Biochemist: The target is an HTH luxR-type domain-containing protein from Burkholderiaceae.

Target sequence: MLKLTTRETVVLGLVAKGLTDREIAAELVFSVSTARKHRENLLNKFGVRKSAQLTIRYFVLFPDVLKKTTPRVVPIRSRRANARS

Starting nanobody binder, with both chains numbered sequentially: EVQVVESGGGLVQPGGSLRLSCAASGFTFPFSTTLVAWYRQAPGNQHERVAIIYPDGDANYRDSVKGRFTISRDNAKNTGYLQMNSLKSEDTAVYYCATIPLENGRPLLDKTYWGQGTQVTVSS

Backbone model:
């Protein structure tokens, strides 16, 4: 049975939202190379070759994920230019 | 209702220290299952993430603050902290604490809760 750490589950969720390695690194405050390694480890754990397959696996694990609208603030994200820095 | 309140900011000289607090209340989900992040925004700049802490206490830091700042959490008090040491003028900003709910392991980035921020000013 496949087991994911808390960090791996968070990264998988962001991959499923379509975030790039640079965007994941910015959101989770680590290096782009670390984000790439996490993505690679996930591909290996699921035995798949492409990130699109990780998105499918995320929905298999969490088919009923629902969003709630918050009345306060949108998530803080660096603009794409900052994410490239 | 959900509330996030940042506190602990102030005016400090270069090389000084401050400890920021992030008190969370009114959640319908356990604070212990959230990601807690500190962001900052200086005038004329975009928000930047400074540090993040996972539910299990694992943490990541922006390179420019690594070794000087320490993020922590006290889940019993629904509170996150940012200890800031060796402060520099470039650390001057409004600091925001964000709590990011996890649902089925997925970060709900569009449901992040944060307050009005706390000003940190580092000047001689």
């Amino acid at each position: 049975m496949l087991k994911l750490t808390t960090r791996e589950t968070v990264v998988l969720g962001l991959v499923a939202k379509g975030l790039t390695d640079r965007e994941i690194a910015a959101e989770l405050v680590f290096s782009v190379s670390t984000a790439r390694k996490h993505r690679e480890n996930l591909l290996n754990k699921f035995g798949v070759r492409k990130s699109a397959q990780l998105t499918i696996r995320y929905f298999v694990l969490f088919p009923d994920v629902l969003k709630k609208t918050t009345p306060r603030v949108v998530p803080i994200r660096s603009r794409r230019a900052n994410a490239r820095s | 209702e959900v509330q996030v309140v940042e506190s602990g900011g102030g005016l400090v000289q270069p090389g000084g220290s401050l400890r920021l607090s992030c008190a969370a209340s009114g959640f319908t989900f356990p604070f212990s299952t959230t990601l807690v992040a500190w962001y900052r925004q200086a005038p004329g700049n975009q928000h930047e993430r400074v540090a993040i802490i996972y539910p299990d206490g694992d943490a990541n830091y922006r390179d420019s603050v690594k070794g000087r700042f320490t993020i922590s959490r006290d889940n019993a008090k629904n509170t996150g902290y940012l200890q800031m040491n060796s402060l520099k003028s470039e650390d001057t900003a409004v600091y925001y604490c964000a709590t990011i709910p996890l649902e089925n392991g997925r970060p709900l980035l569009d449901k992040t809760y944060w307050g009005q921020g706390t000003q940190v000013t580092v000047s001689s």

Structural biologist: The structures and the effects of each change come from computational predictions, not measurements.

Biochemist: Does N104L/K111W, in CDR3 of the binder, hurt binding?

Structural biologist: No, predicted binding is essentially unchanged. Leucine keeps the asparagine's contacts with target F62 and V65 and adds D64. Tryptophan reaches target T70 and V73, where lysine has no steady partner. However, the binder shifts and its R106 loses contact with target K17. The starting design remains the parent, the one each step builds on until something beats it.

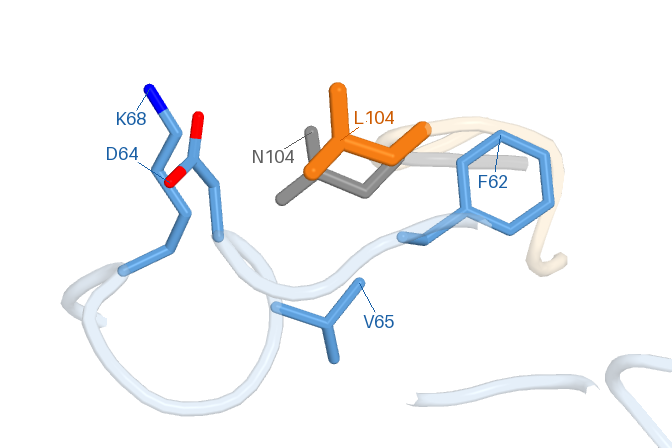
N104L beside target F62, D64, V65 and K68, with the old binder overlaid on the new pose, the old side chain gray, the new one orange and target residues blue. Throughout, dashed lines are the polar contacts of just the one model drawn; some don't hold up in repeat predictions, and the text doesn't count them.

Biochemist: Is P107W, in the same loop, an improvement?

Structural biologist: No, it is a predicted regression. The proline rests against target V10 and L14, and with tryptophan the binder cannot be placed reliably. The large ring may not fit against that helix, or the loop may need proline's rigidity.

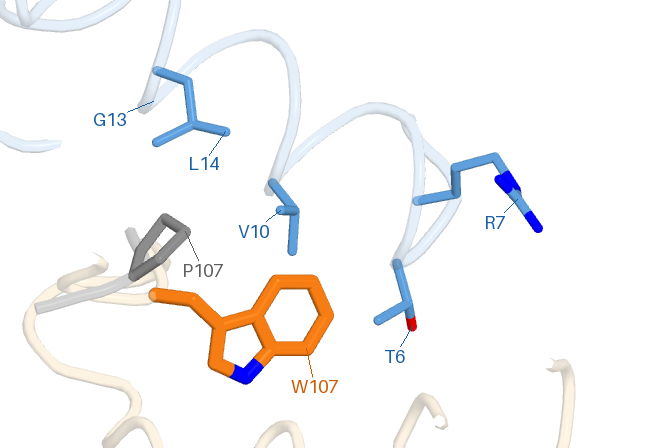
P107W overlaid on the parent's pose, near target V10, G13 and L14.

Biochemist: What does I52M, in CDR2, do to affinity?

Structural biologist: Nothing meaningful; predicted affinity holds steady. Both side chains lie against target L28 and V29, suggesting that either hydrophobic shape suits this patch. The pose moves and binder R106 gains a hydrogen bond to target Y58, without evident benefit.

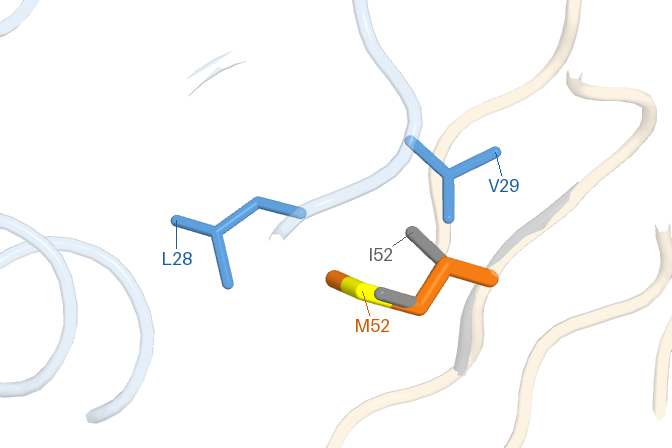
I52M beside target L28 and V29, with the old binder overlaid on the new pose.

Biochemist: If the binder carried N60V/P107R, would binding get stronger?

Structural biologist: No, it is expected to weaken, and no dependable pose emerges. In the parent, CDR2's N60 hydrogen-bonds to target R7 and the backbone of L28, and touches V29 and F30. Valine's side chain cannot make those bonds, while arginine would bring charge to the hydrophobic target V10 and L14. Either change could be responsible.

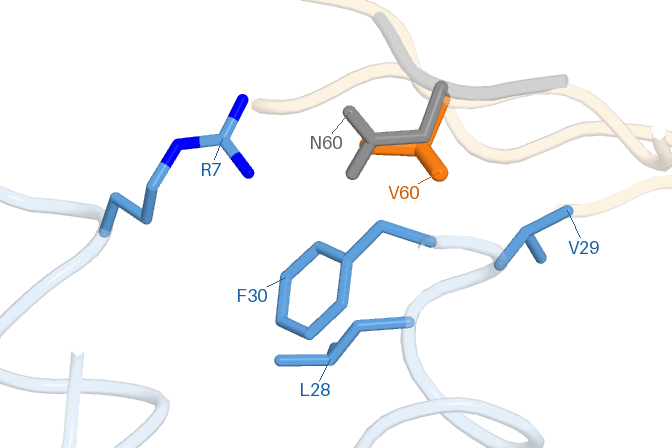
N60V overlaid on the parent's pose, near target R7, L28, V29 and F30.

Biochemist: Does R106Q, in CDR3, hurt binding?

Structural biologist: No, modelled binding is about the same. Arginine contacts target G13, K17 and Y58, putting its positive charge near the lysine's. Glutamine keeps those partners in a shifted pose, removes the like-charge pairing and hydrogen-bonds to the G13 backbone. That looks favorable, so the contacts don't explain the flat result.

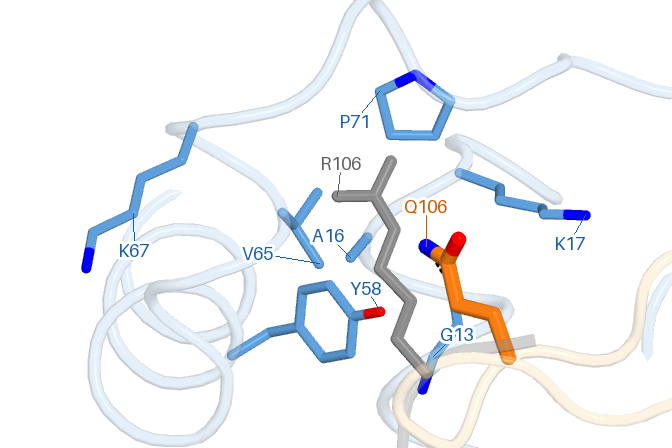
R106Q among target residues including G13, K17 and Y58.

Biochemist: Does R106F/T112D improve on the parent?

Structural biologist: No, predicted binding is neither better nor worse. As the binder shifts, phenylalanine keeps target G13 and Y58, loses K17 and picks up T9, L12 and F62. Binder position 112, further along CDR3, has no stable contact before or after.

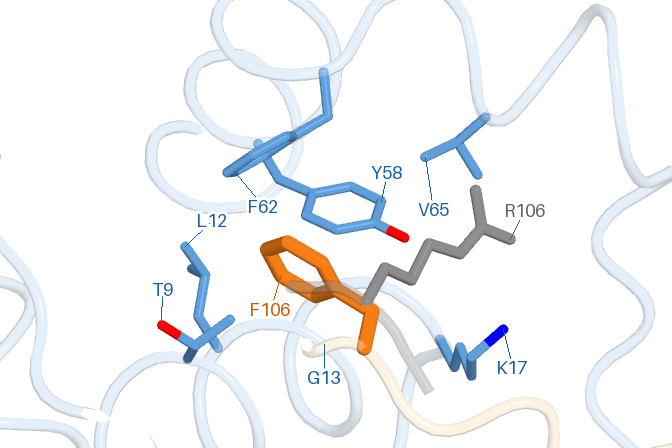
R106F among target residues including T9, L12, G13, Y58 and F62.

Biochemist: What does Y61N do to affinity?

Structural biologist: Computed affinity stays level. This CDR2 position only grazes target V29 with either side chain, so the ring probably contributes little. The pose adjusts and binder E103 forms a salt bridge with target K68, with no net gain.

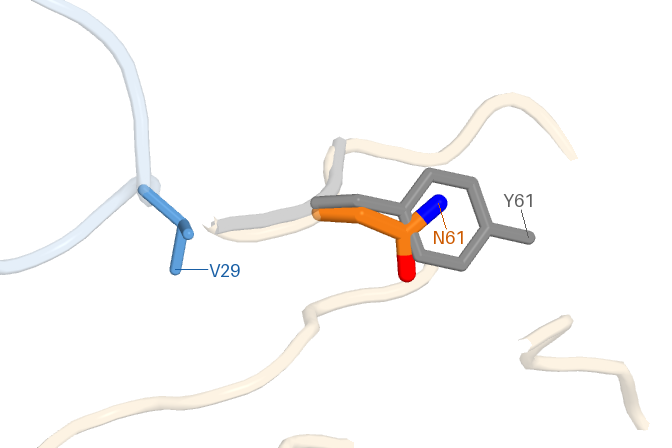
Y61N near target V29, with the old binder overlaid on the new pose.

Biochemist: Would N104F/R106Q make binding stronger?

Structural biologist: No, it is predicted to stay about the same. Phenylalanine retains target F62 and V65, adds D64 and K68, and hydrogen-bonds through its backbone to Y58. Glutamine keeps arginine's neighbors and bonds to target Y58 and the G13 backbone. In the altered pose, binder E103 also pairs with target K68, and binder W114 meets target R79. Extra contacts alone do not make a better design.

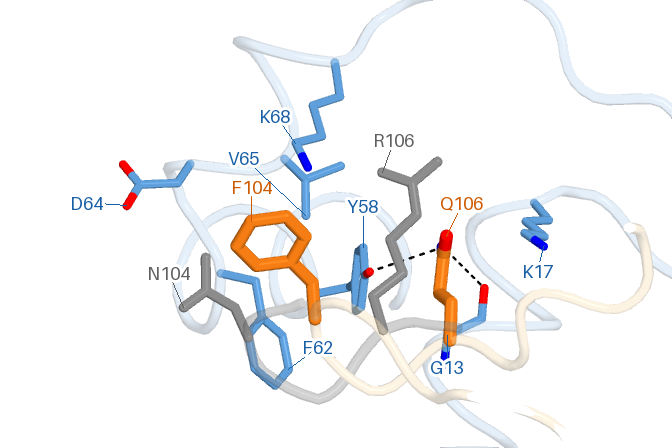
N104F/R106Q with target G13, K17, Y58, F62, D64, V65 and K68.

Biochemist: Does K111L hurt binding?

Structural biologist: No, the prediction is essentially unchanged. Neither lysine nor leucine at this CDR3 position engages the target consistently. The binder shifts and its P55 leaves target T6, apparently at little cost.

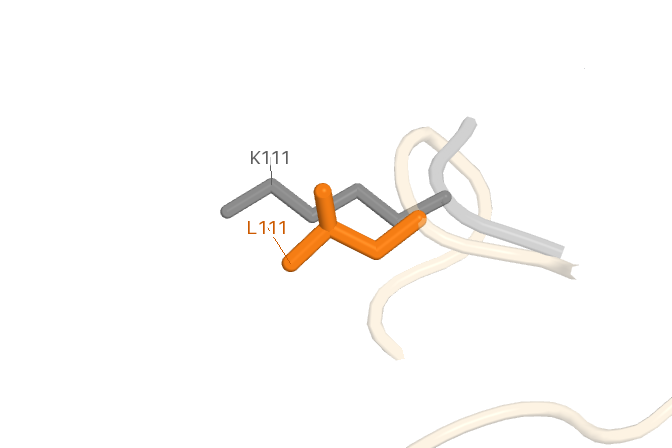
K111L with the old binder overlaid on the new pose and no target residue close enough to draw.

Biochemist: Is T33S, in CDR1, an improvement?

Structural biologist: Yes, predicted binding improves, and this variant becomes the parent. Serine keeps the hydroxyl and drops a methyl group, but neither residue holds a contact with the target, so the contacts offer no explanation. The pose does move, which may point to an indirect effect on loop shape.

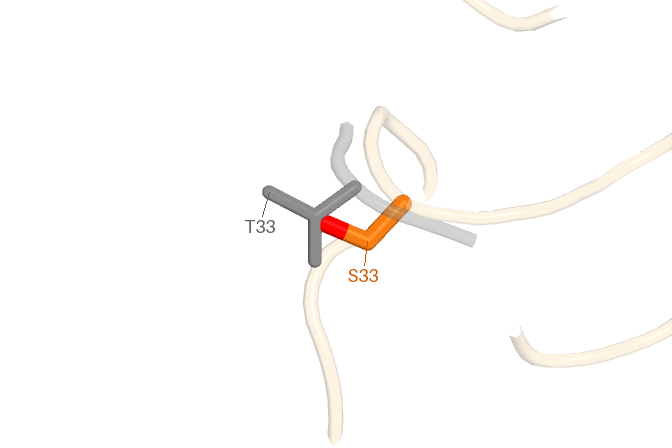
T33S, with no target residue close enough to draw.

Biochemist: What does L109T/D110Y, in CDR3, do to this parent's affinity?

Structural biologist: Nothing meaningful in the prediction, so the pair is not kept. Leucine's packing against target E27 gives way to a hydrogen bond from threonine, possibly an even trade. Binder position 110 has no regular partner either way. Elsewhere, binder R106 gains a hydrogen bond to target Y58, while binder L35 loses target V10.

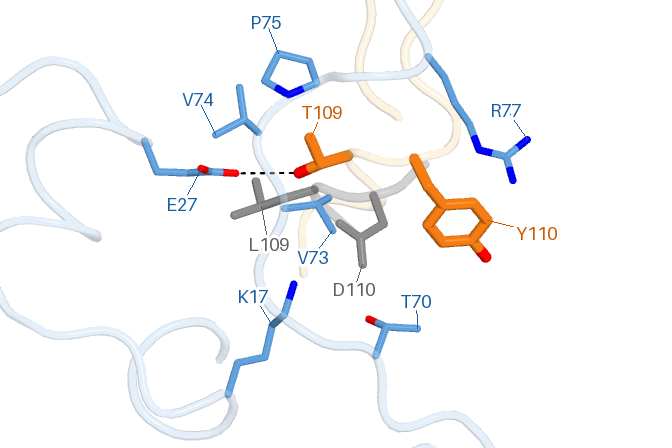
L109T/D110Y with target residues including K17, E27, T70 and V73.

Biochemist: If the binder carried N104G/R106M, would binding get stronger?

Structural biologist: Yes, it is predicted to get much stronger, and both changes carry forward. In the parent, N104 touches target F62, while binder R106 lies against target G13 and Y58, near the like-charged K68. Methionine, flexible and uncharged, covers target G13, A16, K17, Y58 and V65. Glycine gives up the F62 contact, but its backbone and that of binder E103 now hydrogen-bond to target Y58. Glycine may let the loop bend toward that tyrosine while methionine fits the helix surface, though this step cannot separate their contributions.

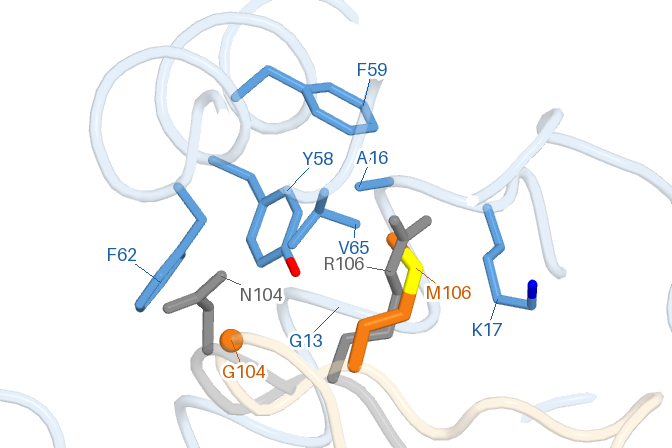
N104G/R106M with target G13, A16, K17, Y58, F59, F62 and V65.

Biochemist: Does M106F hurt binding?

Structural biologist: Yes, predicted binding suffers badly. Phenylalanine keeps target G13, K17 and Y58 but loses A16 and V65. The binder shifts, breaking the hydrogen bonds from its E103 to target Y58 and from its R49 to the backbone of target A26, and its D56 no longer sits against target T6. Phenylalanine is tolerated in place of arginine in the R106F/T112D step, but the rigid ring seems unable to match methionine's fit in this loop.

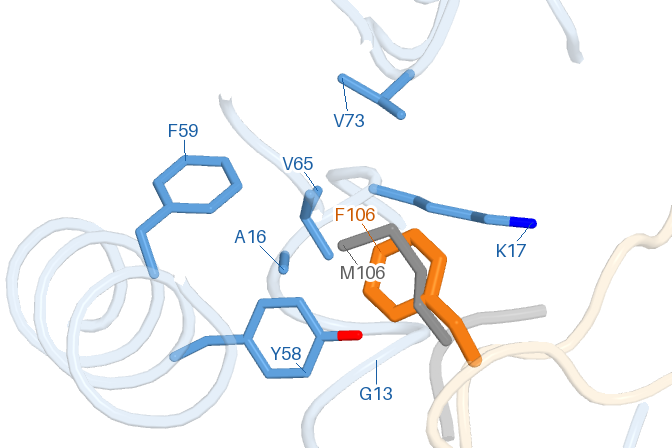
M106F among target residues including G13, A16, K17, Y58 and V65.

Biochemist: Does D56H/N60Y, in CDR2, represent an improvement?

Structural biologist: No, it is a large predicted regression, with no trustworthy placement of the binder. The parent's D56 hydrogen-bonds to target T6, and its N60 to target R7 and the L28 backbone. Bulkier rings probably disrupt these short polar links, but the loss cannot be assigned to one change.

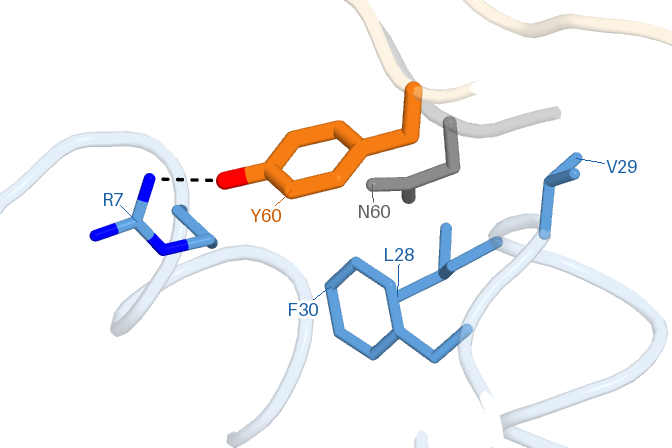
N60Y with target R7, L28, V29 and F30.

Biochemist: What does T112W do to affinity?

Structural biologist: It lowers the predicted affinity. Threonine merely brushes target R79, and tryptophan, in a shifted pose, only skims target E27 and A81. Such marginal contacts don't account for the drop.

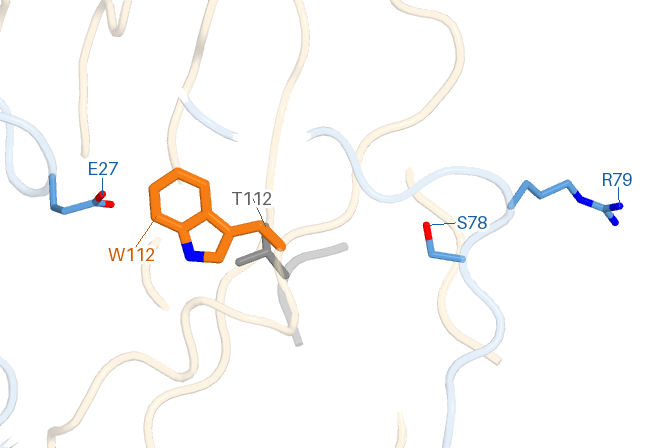
T112W with target E27, S78 and R79.

Biochemist: Would Y54N, in CDR2, strengthen binding?

Structural biologist: No, modelled binding weakens sharply, and the binder's position becomes uncertain. The tyrosine spreads across T6, R7 and V10 on a target helix, a surface that asparagine is probably too small and polar to cover.

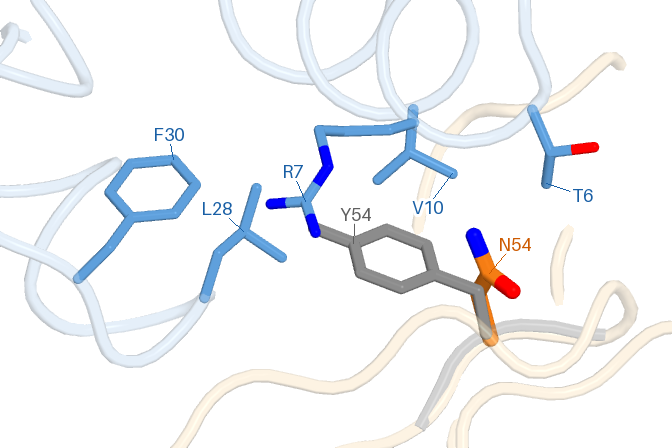
Y54N overlaid on the parent's pose, near target T6, R7 and V10.

Biochemist: Does Y54Q hurt binding?

Structural biologist: Yes, the predicted loss is again large. Glutamine touches target R7 and hydrogen-bonds to its backbone, but gives up T6 and V10. Binder N60 loses its bond to the backbone of target L28, although binder L109 gains target K17. Together, the two amides suggest that a hydrogen bond is a poor substitute for the ring's broad packing.

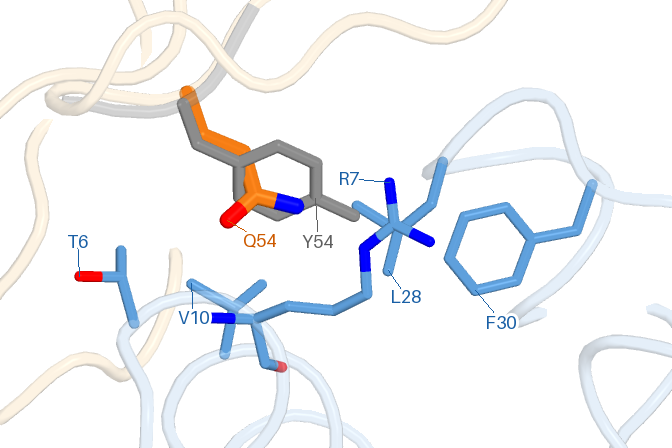
Y54Q with target T6, R7, V10, L28 and F30.

Biochemist: Is G105Y, in CDR3, an improvement?

Structural biologist: Yes, it is a predicted improvement and becomes the parent. Glycine scarcely reaches target T9 and V10, whereas tyrosine settles against both, along with T6 and F62. The ring seems to fill unused space on this partly hydrophobic surface, outweighing the lost contact between binder L102 and target V10.

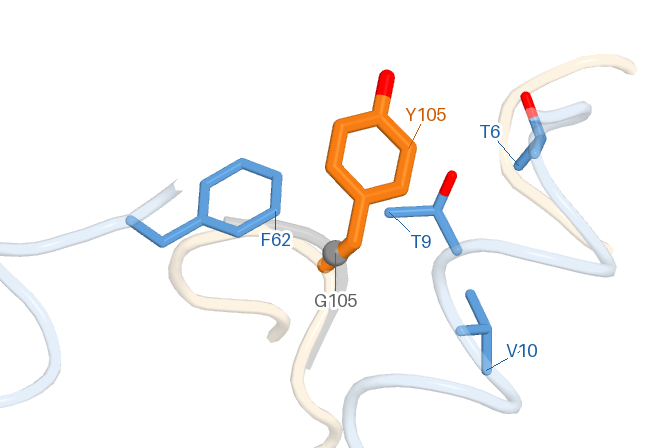
G105Y with target T6, T9, V10 and F62.

Biochemist: What does D56H/M106V do to affinity?

Structural biologist: It greatly lowers the computed affinity and leaves no reliable pose. Histidine may disturb the aspartate's hydrogen bond to target T6, and the short, branched valine may fail to span target G13, A16, K17 and Y58 as methionine does. D56H appears in both this pair and D56H/N60Y but never alone, so its share is unresolved.

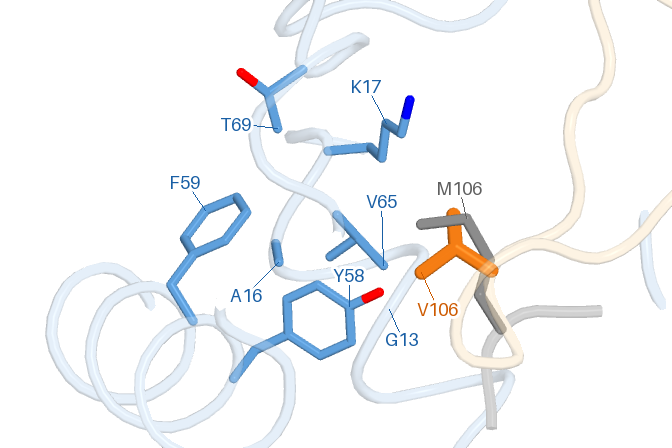
M106V among target residues including G13, A16, K17 and Y58.

Biochemist: Which design comes out best overall?

Structural biologist: The one carrying T33S/N104G/G105Y/R106M. It is predicted to bind far better than the start, and its interface is modelled with confidence.

Its sequence is: EVQVVESGGGLVQPGGSLRLSCAASGFTFPFSSTLVAWYRQAPGNQHERVAIIYPDGDANYRDSVKGRFTISRDNAKNTGYLQMNSLKSEDTAVYYCATIPLEGYMPLLDKTYWGQGTQVTVSS

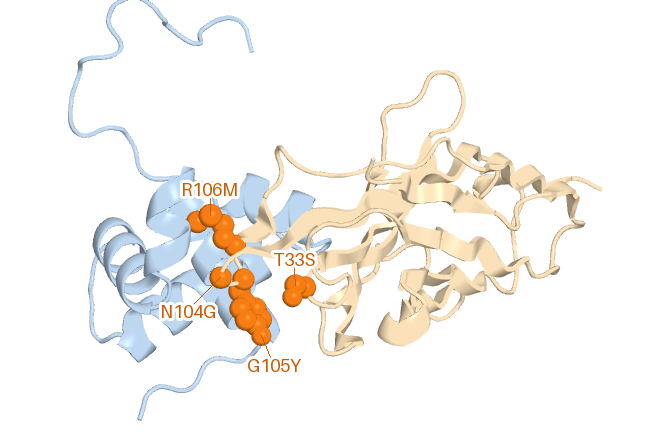
The whole final complex, with the target pale blue, the binder pale orange and side chains that differ from the start as orange spheres.

Biochemist: So what does this target want from a binder?

Structural biologist: The predictions favor a CDR3 fitted closely to the target's helices. That means tyrosine at binder position 105 against target T6, T9, V10 and F62, and glycine at 104 paired with methionine at 106, giving backbone hydrogen bonds to target Y58 and flexible, nonpolar packing around G13 and A16. Binder P107 and L109 cover target L14, and binder E103 pairs with target K68. Serine is favored at binder position 33, perhaps indirectly.

In CDR2, they favor keeping the aromatic Y54 over target T6, R7 and V10, and a hydrophobic residue at 52 against target L28 and V29. Short polar side chains surround these: binder D56 bonds to target T6, binder D58 to target R7, and binder N60 to target R7 and the L28 backbone. The framework's R49 adds a salt bridge to target E27.

The predictions argue against amides at binder position 54, tryptophan at 107 or 112, and exchanging methionine for phenylalanine at 106. They also disfavor every pair that replaces binder D56 or N60, though neither position is changed on its own.